A lysine projects from a loop of the target, flanked in the sequence by two isoleucines, so that a positive charge sits beside a hydrophobic patch. The target is a ricin B lectin domain-containing protein from Galerina marginata, and the binder is a helical miniprotein of 77 residues. Every structure and outcome here is a prediction, and none comes from a binding measurement.

Target sequence: MSLAPGIYLIRNRKTGFYIVPNNKTSSGDLVTTIKIGDQVPKEAKLTVSVDRTGVYTIESDSNLSVADSGKTDKNGKRYLEWQEGDYQWSIKAASTGLWNIKLVNDPKFAADNFTIGRNVILVENGDASETRWEFVSSG

Starting binder sequence: MSEKDREMLEELRENVERFGLKKPSDKALYVYQALYQSKEGFSPKEKKEIIEDFIKDMGMTYEEFIKLAKEAQKALQ

The predicted pose of the binder on its target:
């Protein structure tokens, strides 16, 4: 089963937190996760697109893409940032209703970093619950 | 407090409403994480001042608020 393109809330299995840009997010800002309570801000609705080769992009409502920064933070964690342009991901079913978000050419998986800092980071183990994401249709 | 600090305080207040965070523990976790994720960074003194202003009408101390945030974060691990 492949993930259909659409508008989603993207929520982490381990934390229950959602990928949400700030309302003033700029290129270079960290991709982080936030708990959503009773109100879903429009910025939490992310556009997931797929091309003919099965490669995905994940974009904010301001057309910034979730991207690998290529950098590490002060704790040695490689992190994601919002970038202009289309950053390509491999999104594959990990189990029923849960997905991995992986670099196309490398076995590195987006994970919620559930320590202080809440950055989305890249890790090499795609089996851990923090690498499992639920895509909740919101459109 | 500085203009930078006031802008952060206003952002925190706006976002707890935008996200519908009503429980003190949910607000505490959000505010604590936001201050540690800031790209510009804030000194310990600035973080304390921002938090004290944020909680001034919540009937709790800075120490109680931080305890809530840390307990909520520990529950995620």
């Amino acid at each position: 089963m492949s993930l259909a393109p659409g508008i989603y809330l993207i929520r982490n299995r381990k934390t229950g937190f959602y990928i949400v840009p700030n309302n003033k997010t700029s290129s270079g800002d960290l991709v982080t996760t936030i708990k959503i309570g009773d109100q879903v801000p429009k910025e939490a609705k992310l556009t997931v697109s797929v091309d003919r080769t099965g490669v995905y992009t994940i974009e904010s409502d301001s057309n910034l893409s979730v991207a690998d920064s290529g950098k590490t933070d002060k704790n040695g964690k490689r992190y994601l940032e919002w970038q202009e342009g289309d950053y390509q991901w491999s999104i594959k079913a990990a189990s029923t209703g849960l997905w991995n978000i992986k670099l196309v050419n490398d076995p590195k998986f987006a994970a919620d970093n559930f320590t202080i800092g809440r950055n989305v980071i890249l890790v090499e183990n795609g089996d851990a619950s923090e690498t499992r994401w639920e895509f909740v249709s919101s459109g | 407090m500085s203009e930078k600090d006031r802008e952060m305080l206003e952002e925190l207040r706006e976002n707890v409403e935008r996200f519908g965070l009503k429980k003190p523990s949910d607000k505490a976790l959000y505010v604590y994480q936001a201050l540690y994720q800031s790209k510009e960074g804030f000194s310990p003194k600035e973080k304390k001042e921002i938090i004290e202003d944020f909680i001034k009408d919540m009937g709790m101390t800075y120490e109680e608020f931080i305890k809530l945030a840390k307990e909520a974060q520990k529950a995620l691990q």

That lysine is the target's K35, and the binder's L21 and D26 both lie against it. From helix 1, the binder's F19 rests on the target's V20, I34 and P41, while its R18 pairs with the target's E43. Helices 2 and 4 meet the target's F17 and its loop from F114 to R118. Each step alters the current lead, the best binder so far, and is judged against it.

The first step, S43T, leaves predicted binding about the same. Neither serine nor threonine at this binder loop position keeps a steady contact with the target. Small gains appear around the binder's Q73 and L76 without shifting the outcome, and the change is not kept.

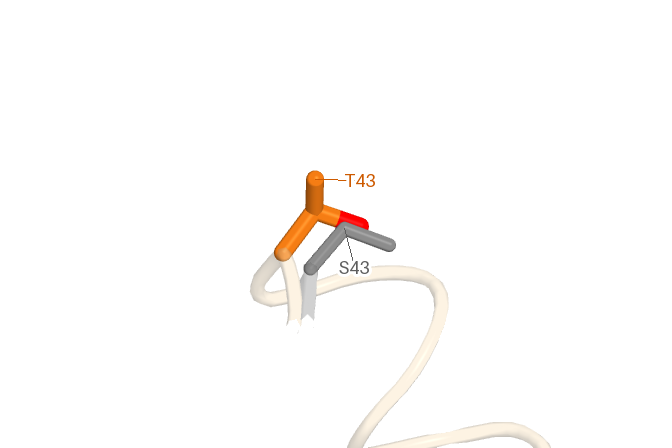
S43T has no target residue near enough to draw; in the close-ups the old side chain is gray, the new one orange and target residues blue. In every panel, a dashed line is a polar contact in that particular model; a bond that most other predictions lack is treated as absent in the text.

With D26S and Q33Y together in helix 2, the modelled interface deteriorates. The binder's D26 formed a salt bridge with the target's K35, and its Q33 lay against the target's R118. The variant cannot be placed reliably, so its contacts are unknown. Losing the charge pair or adding a bulky ring could be responsible, and both changes are dropped.

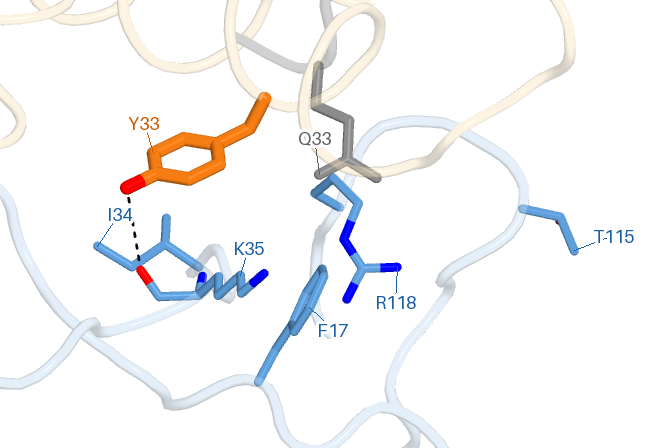
Q33Y is shown with the target's F17, I34, K35, T115 and R118.

D26R alone is predicted to weaken binding, and again the binder's placement is uncertain. Arginine puts a positive charge where aspartate paired with the target's K35. Both replacements at this position remove the acid, which suggests that a negative charge suits the spot. D26 stays.

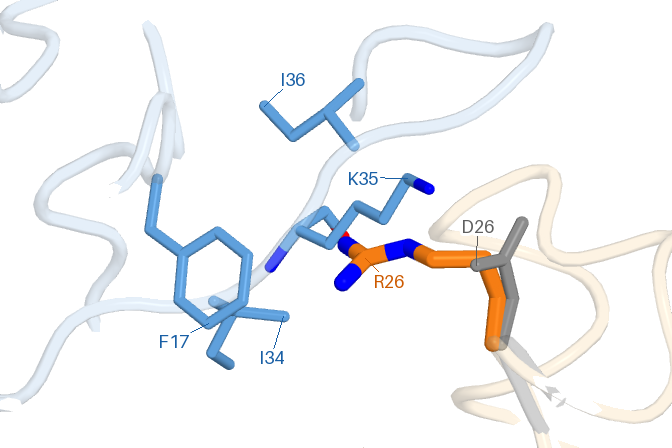
D26R, laid onto the earlier design's pose, is shown with the target's F17, I34, K35 and I36.

The next step combines Y32L and Y36E, and the modelled interface improves. Both helix 2 tyrosines leaned on the target's I116. The new L32 has no steady partner, but E36 forms a salt bridge with the target's K74, and the binder's Q73 gains hydrogen bonds to the target's F114 backbone and R118. The charge pair is a plausible source of the gain, though neither change is tested alone. Both enter the current lead.

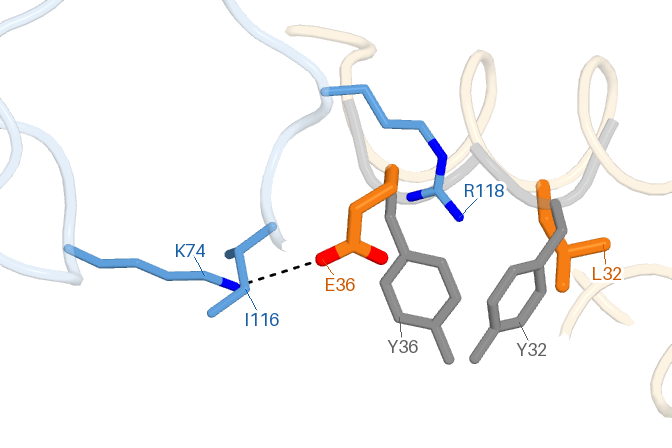
Y36E and Y32L are shown with the target's K74, I116 and R118.

Y30W with E36D, also in helix 2, is predicted to weaken binding. Tryptophan touches the target's I34 just as tyrosine did. Aspartate keeps the negative charge but is one carbon shorter, and it rests by the target's G117 with no bridge to K74. Hydrogen bonds from the binder's E14 and Q73 to the target's N23 and R118 also go. Reach may matter as well as charge, although the tryptophan could share the blame. Neither is kept.

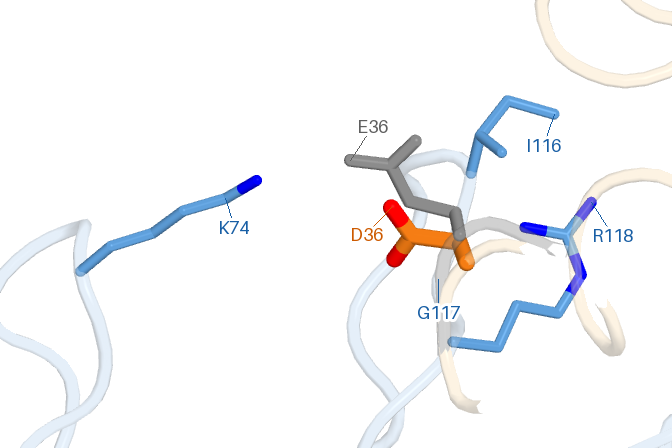
E36D is shown with the target's K74, I116, G117 and R118.

The modelled interface deteriorates when R18Y is paired with L76V. In helix 1, tyrosine lies against the target's P41 and hydrogen-bonds to its E43, replacing arginine's salt bridge with a neutral interaction. In helix 4, valine keeps leucine's contact with the target's F17 and also touches T15. Polar links from the binder's E14, K22 and Q73 disappear, so the cost may be spread across the site. The current lead stands.

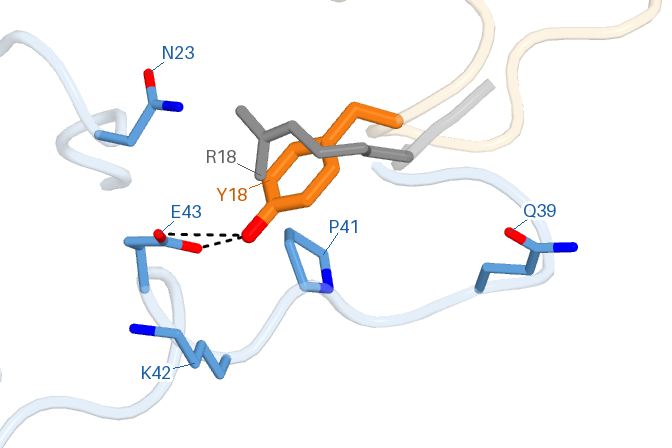
R18Y is shown with the target's N23, Q39, P41, K42 and E43.

Q73N is predicted to strengthen binding greatly. Asparagine at this helix 4 position keeps glutamine's hydrogen bonds to the target's F114 backbone and R118, and also settles against its I116. The binder's Q33 now touches the target's G117, while its E14 and Q37 lose hydrogen bonds. The shorter amide may fit the loop more snugly, but these modest shifts do not fully explain so large a gain. N73 is carried forward.

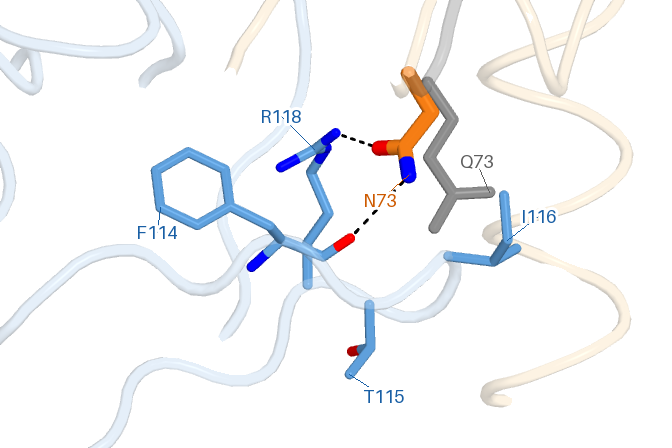
Q73N is shown with the target's F114, T115, I116 and R118.

Under R18L and F19W, the modelled interface deteriorates sharply. Leucine touches the target's P41 and E43 but cannot form arginine's salt bridge. Tryptophan keeps phenylalanine's contacts and spreads onto the target's V20, I36, E43 and A44, yet the neighbouring binder residue G20 loses its backbone hydrogen bond to the target's D38. Wider hydrophobic contact does not seem to repay the lost polar links, and the pair is discarded.

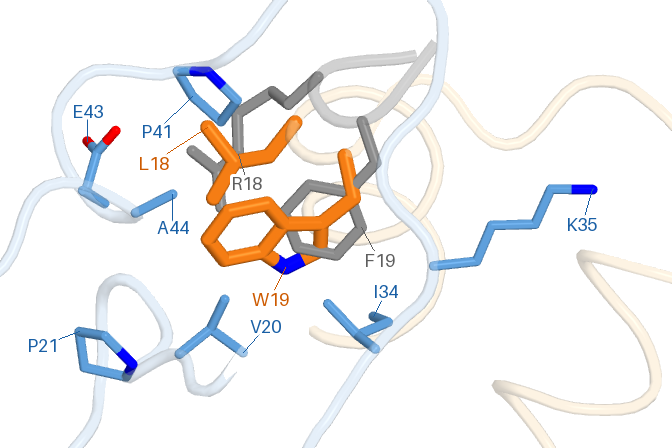
F19W and R18L are shown with the target's V20, P21, I34, K35, P41, E43 and A44.

Another helix 1 pair, E17D and F19Q, is predicted to weaken binding severely. Either acid at binder position 17 only grazes the target's Q39. Glutamine keeps the backbone link to the target's G37 and the contact with I34, and adds a hydrogen bond to the K35 backbone, but it leaves P41 behind. Swapping a ring for a polar group on this hydrophobic patch is the likelier cause. Neither change is retained.

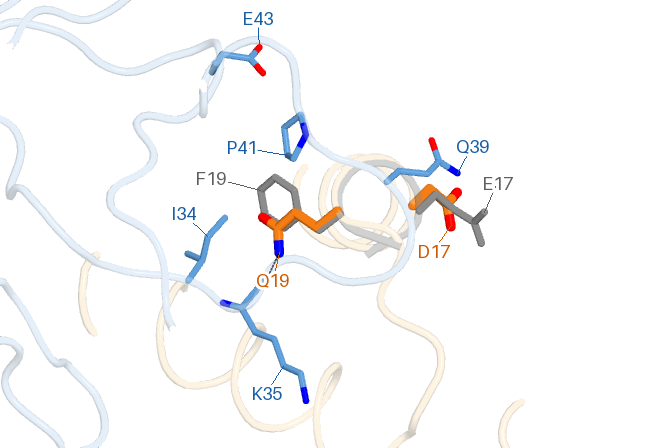
F19Q and E17D are shown with the target's I34, K35, Q39, P41 and E43.

Y30M and Q37N come next, both in helix 2, and the modelled interface improves. Methionine gives up tyrosine's contact with the target's I34 and finds no steady replacement. Asparagine keeps glutamine's hydrogen bond to the target's G117 backbone and moves from T32 to lie against L30 and G117. The binder's F19 extends onto the target's V20 and I36, its Q33 takes over from N73 in bonding to the target's R118, and its K23 no longer sits near the like-charged target K35. Slimmer side chains may let the helix seat better, though the credit cannot be divided. Both join the current lead.

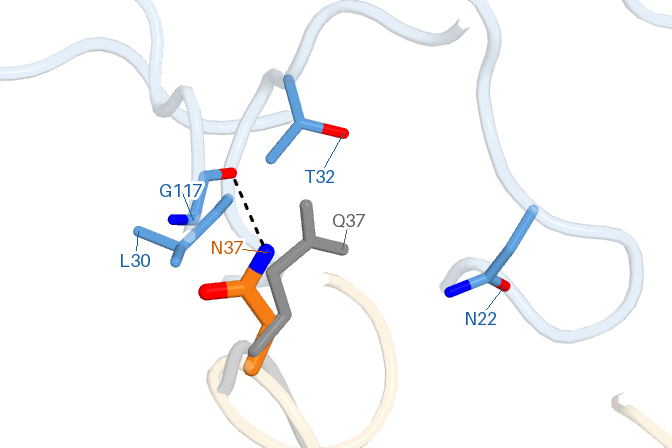
Q37N is shown with the target's N22, L30, T32 and G117.

G20N, in the loop after helix 1, is predicted to weaken binding. Glycine made a backbone hydrogen bond with the target's D38, whereas asparagine loses it and touches the target's Q39. Glycine tolerates backbone angles that other residues find costly, which may be what this close approach requires. G20 remains.

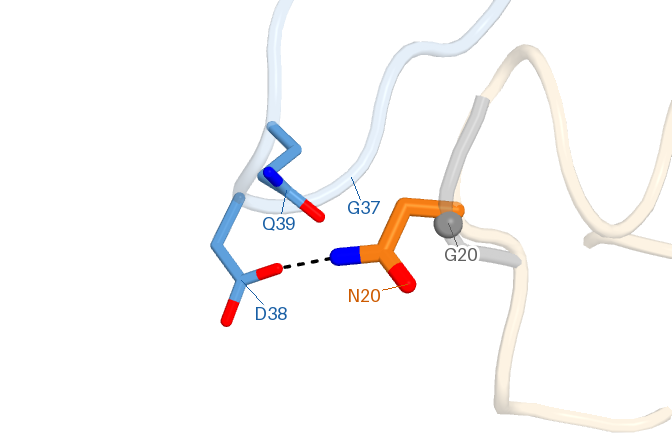
G20N is shown with the target's G37, D38 and Q39.

A large deterioration of the modelled interface follows L21Q with E36V. The binder's L21 lay along the target's K35, while its E36 bridged to the target's K74 and touched I116 and G117. No dependable arrangement emerges for the variant. Glutamine makes the first contact point polar and valine removes the charge from the second, so either could be at fault. Both are set aside.

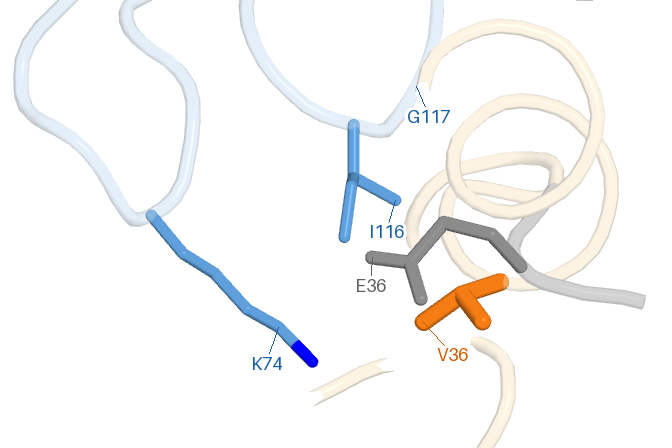
E36V is shown with the target's K74, I116 and G117.

F19E combined with L29A is predicted to weaken binding drastically, leaving the binder's position unresolved. Glutamate brings a charge to the patch of target residues V20, I34, I36 and P41 that phenylalanine covered. Alanine in helix 2 is probably too short to replace leucine against the target's F17. Two hydrophobic contacts are disturbed at once, and the current lead keeps both original residues.

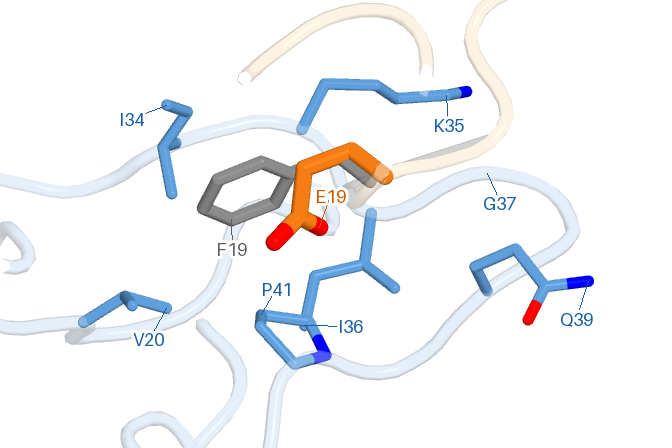
F19E, laid onto the earlier design's pose, is shown with the target's V20, I34, K35, I36, G37, Q39 and P41.

The modelled interface is essentially unchanged by K74R. This is the binder's own K74, in helix 4, and neither it nor the arginine engages the target steadily. A swap that preserves charge at such a position has little to act on, and it is not adopted.

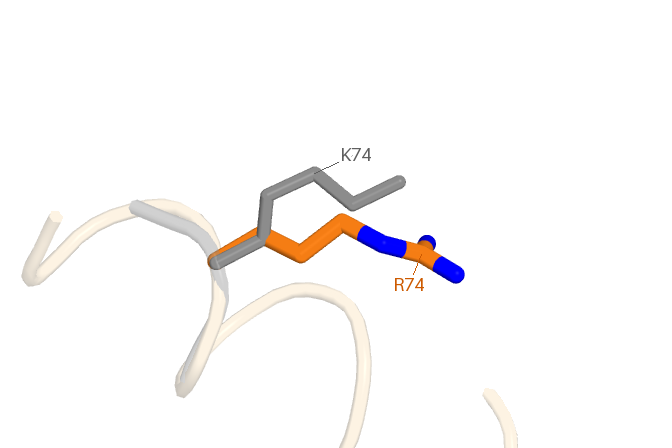
K74R is shown with no target residue close enough to draw.

With L21F, predicted binding weakens. The ring keeps leucine's contact with the target's K35 and adds I34. The binder's F19 gains backbone hydrogen bonds to the target's D38 and Q39, while its Q33 no longer lies against the target's R118. The contacts do not clearly explain the decline, though the larger side chain may shift how the binder sits. Leucine stays.

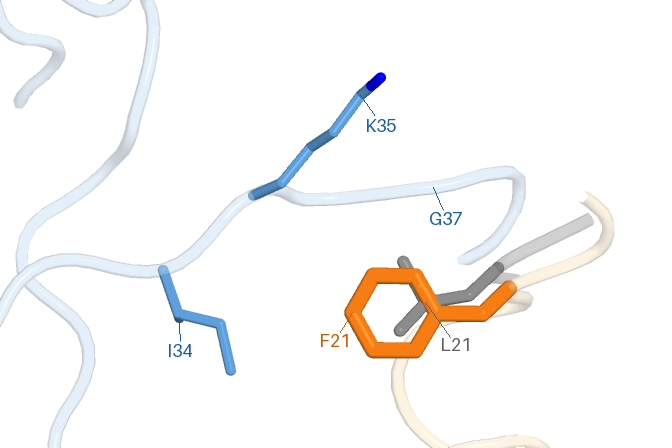
L21F is shown with the target's I34, K35 and G37.

K22H makes no appreciable difference to predicted binding. Lysine in this binder loop only brushed the target's D38, whereas histidine rests on it and forms a hydrogen bond. Meanwhile the binder's L32 loses a contact with the target's I116, perhaps offsetting that gain. The current lead is unaltered.

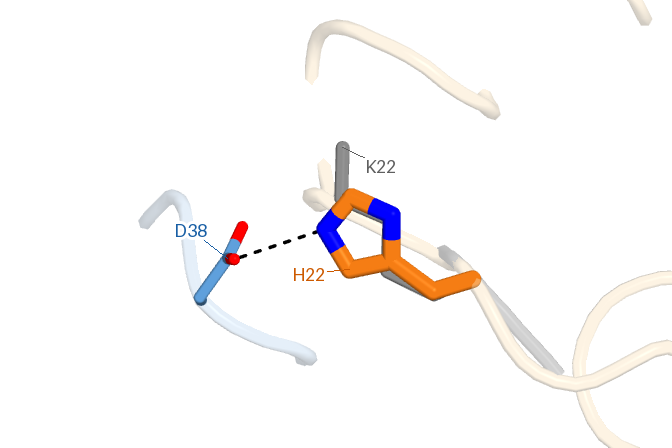
K22H is shown with the target's D38.

When E17Q accompanies R18M, the modelled interface deteriorates badly. Binder position 17 still only skims the target's Q39. Methionine touches the target's P41 but forfeits the salt bridge to E43. Elsewhere the binder's F19 slips off the target's I36, and its E36 loses the bridge to the target's K74. Every replacement of R18 has removed its charge and fared worse, which points to that charge, although each came with a second change. The pair is rejected.

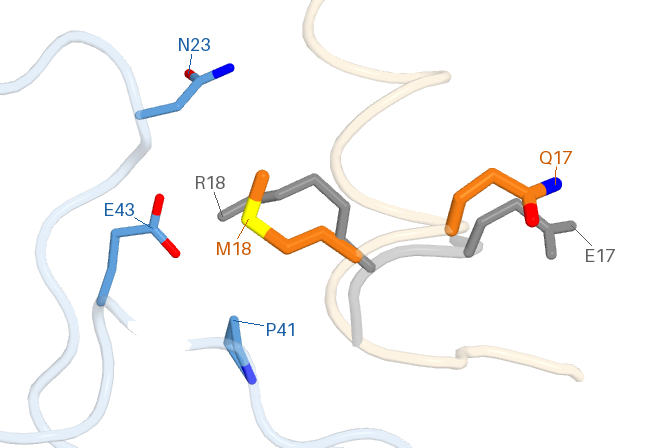
R18M and E17Q are shown with the target's N23, P41 and E43.

L21E together with E36I is predicted to weaken binding substantially, and the variant has no trustworthy placement. Glutamate might be expected to suit the target's K35, but leucine probably relies on the hydrocarbon stem of that lysine. Isoleucine, like valine earlier, cannot pair with the target's K74 and is less favourable in a helix than glutamate. Their shares of the loss cannot be separated, and neither is kept.

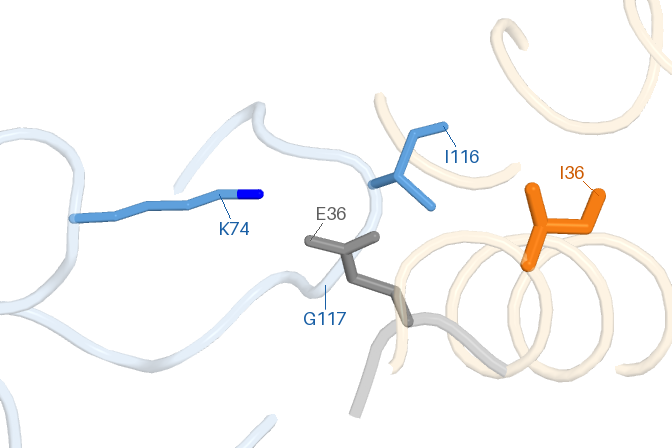
E36I, laid onto the earlier design's pose, is shown with the target's K74, I116 and G117.

The best design overall carries Y30M, Y32L, Y36E, Q37N and Q73N. Its interface is modelled with confidence, and it is predicted to bind far more strongly than the starting binder.

Final binder sequence: MSEKDREMLEELRENVERFGLKKPSDKALMVLQALENSKEGFSPKEKKEIIEDFIKDMGMTYEEFIKLAKEANKALQ

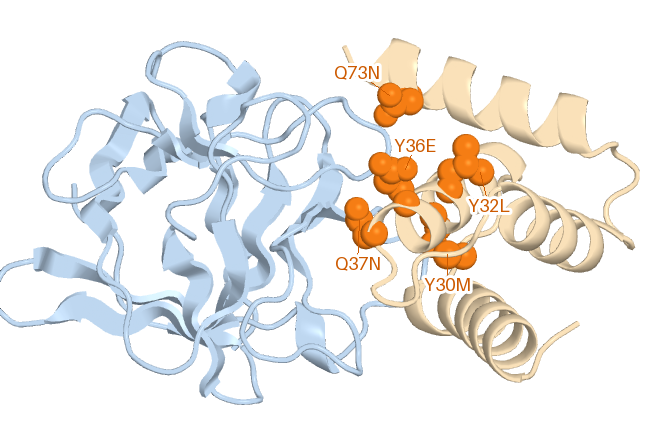
The final complex is shown with the target pale blue, the binder pale orange and the side chains that differ from the start as orange spheres.

On one side of this site, the predictions favor a phenylalanine at binder position 19, covering the target's V20, I34, I36 and P41, followed by a glycine at 20 that bonds to the target's D38 backbone. They favor leucine at 21 and aspartate at 26 beside the target's K35. The binder's L29 and L76 cover the target's F17, although their replacements were tried only alongside other changes.

Along the target's F114 to R118 loop, the predictions favor amides: asparagine at binder position 73, the clearest single gain, together with asparagine at 37 and glutamine at 33, all bonding to the target's backbone. They also favor an arginine at binder position 18 for the target's E43 and a glutamate at 36, long enough to reach the target's K74, though both preferences rest on paired changes.

The predictions argue against a positive charge at binder position 26, asparagine at 20 and phenylalanine at 21. With less certainty, they disfavor polar residues at 19 or 21, tryptophan at 19 or 30, neutral residues at 18, and short or branched side chains at 36. The swaps tried at 22, 43 and 74 matter little, and added contacts alone are no sign of stronger predicted binding.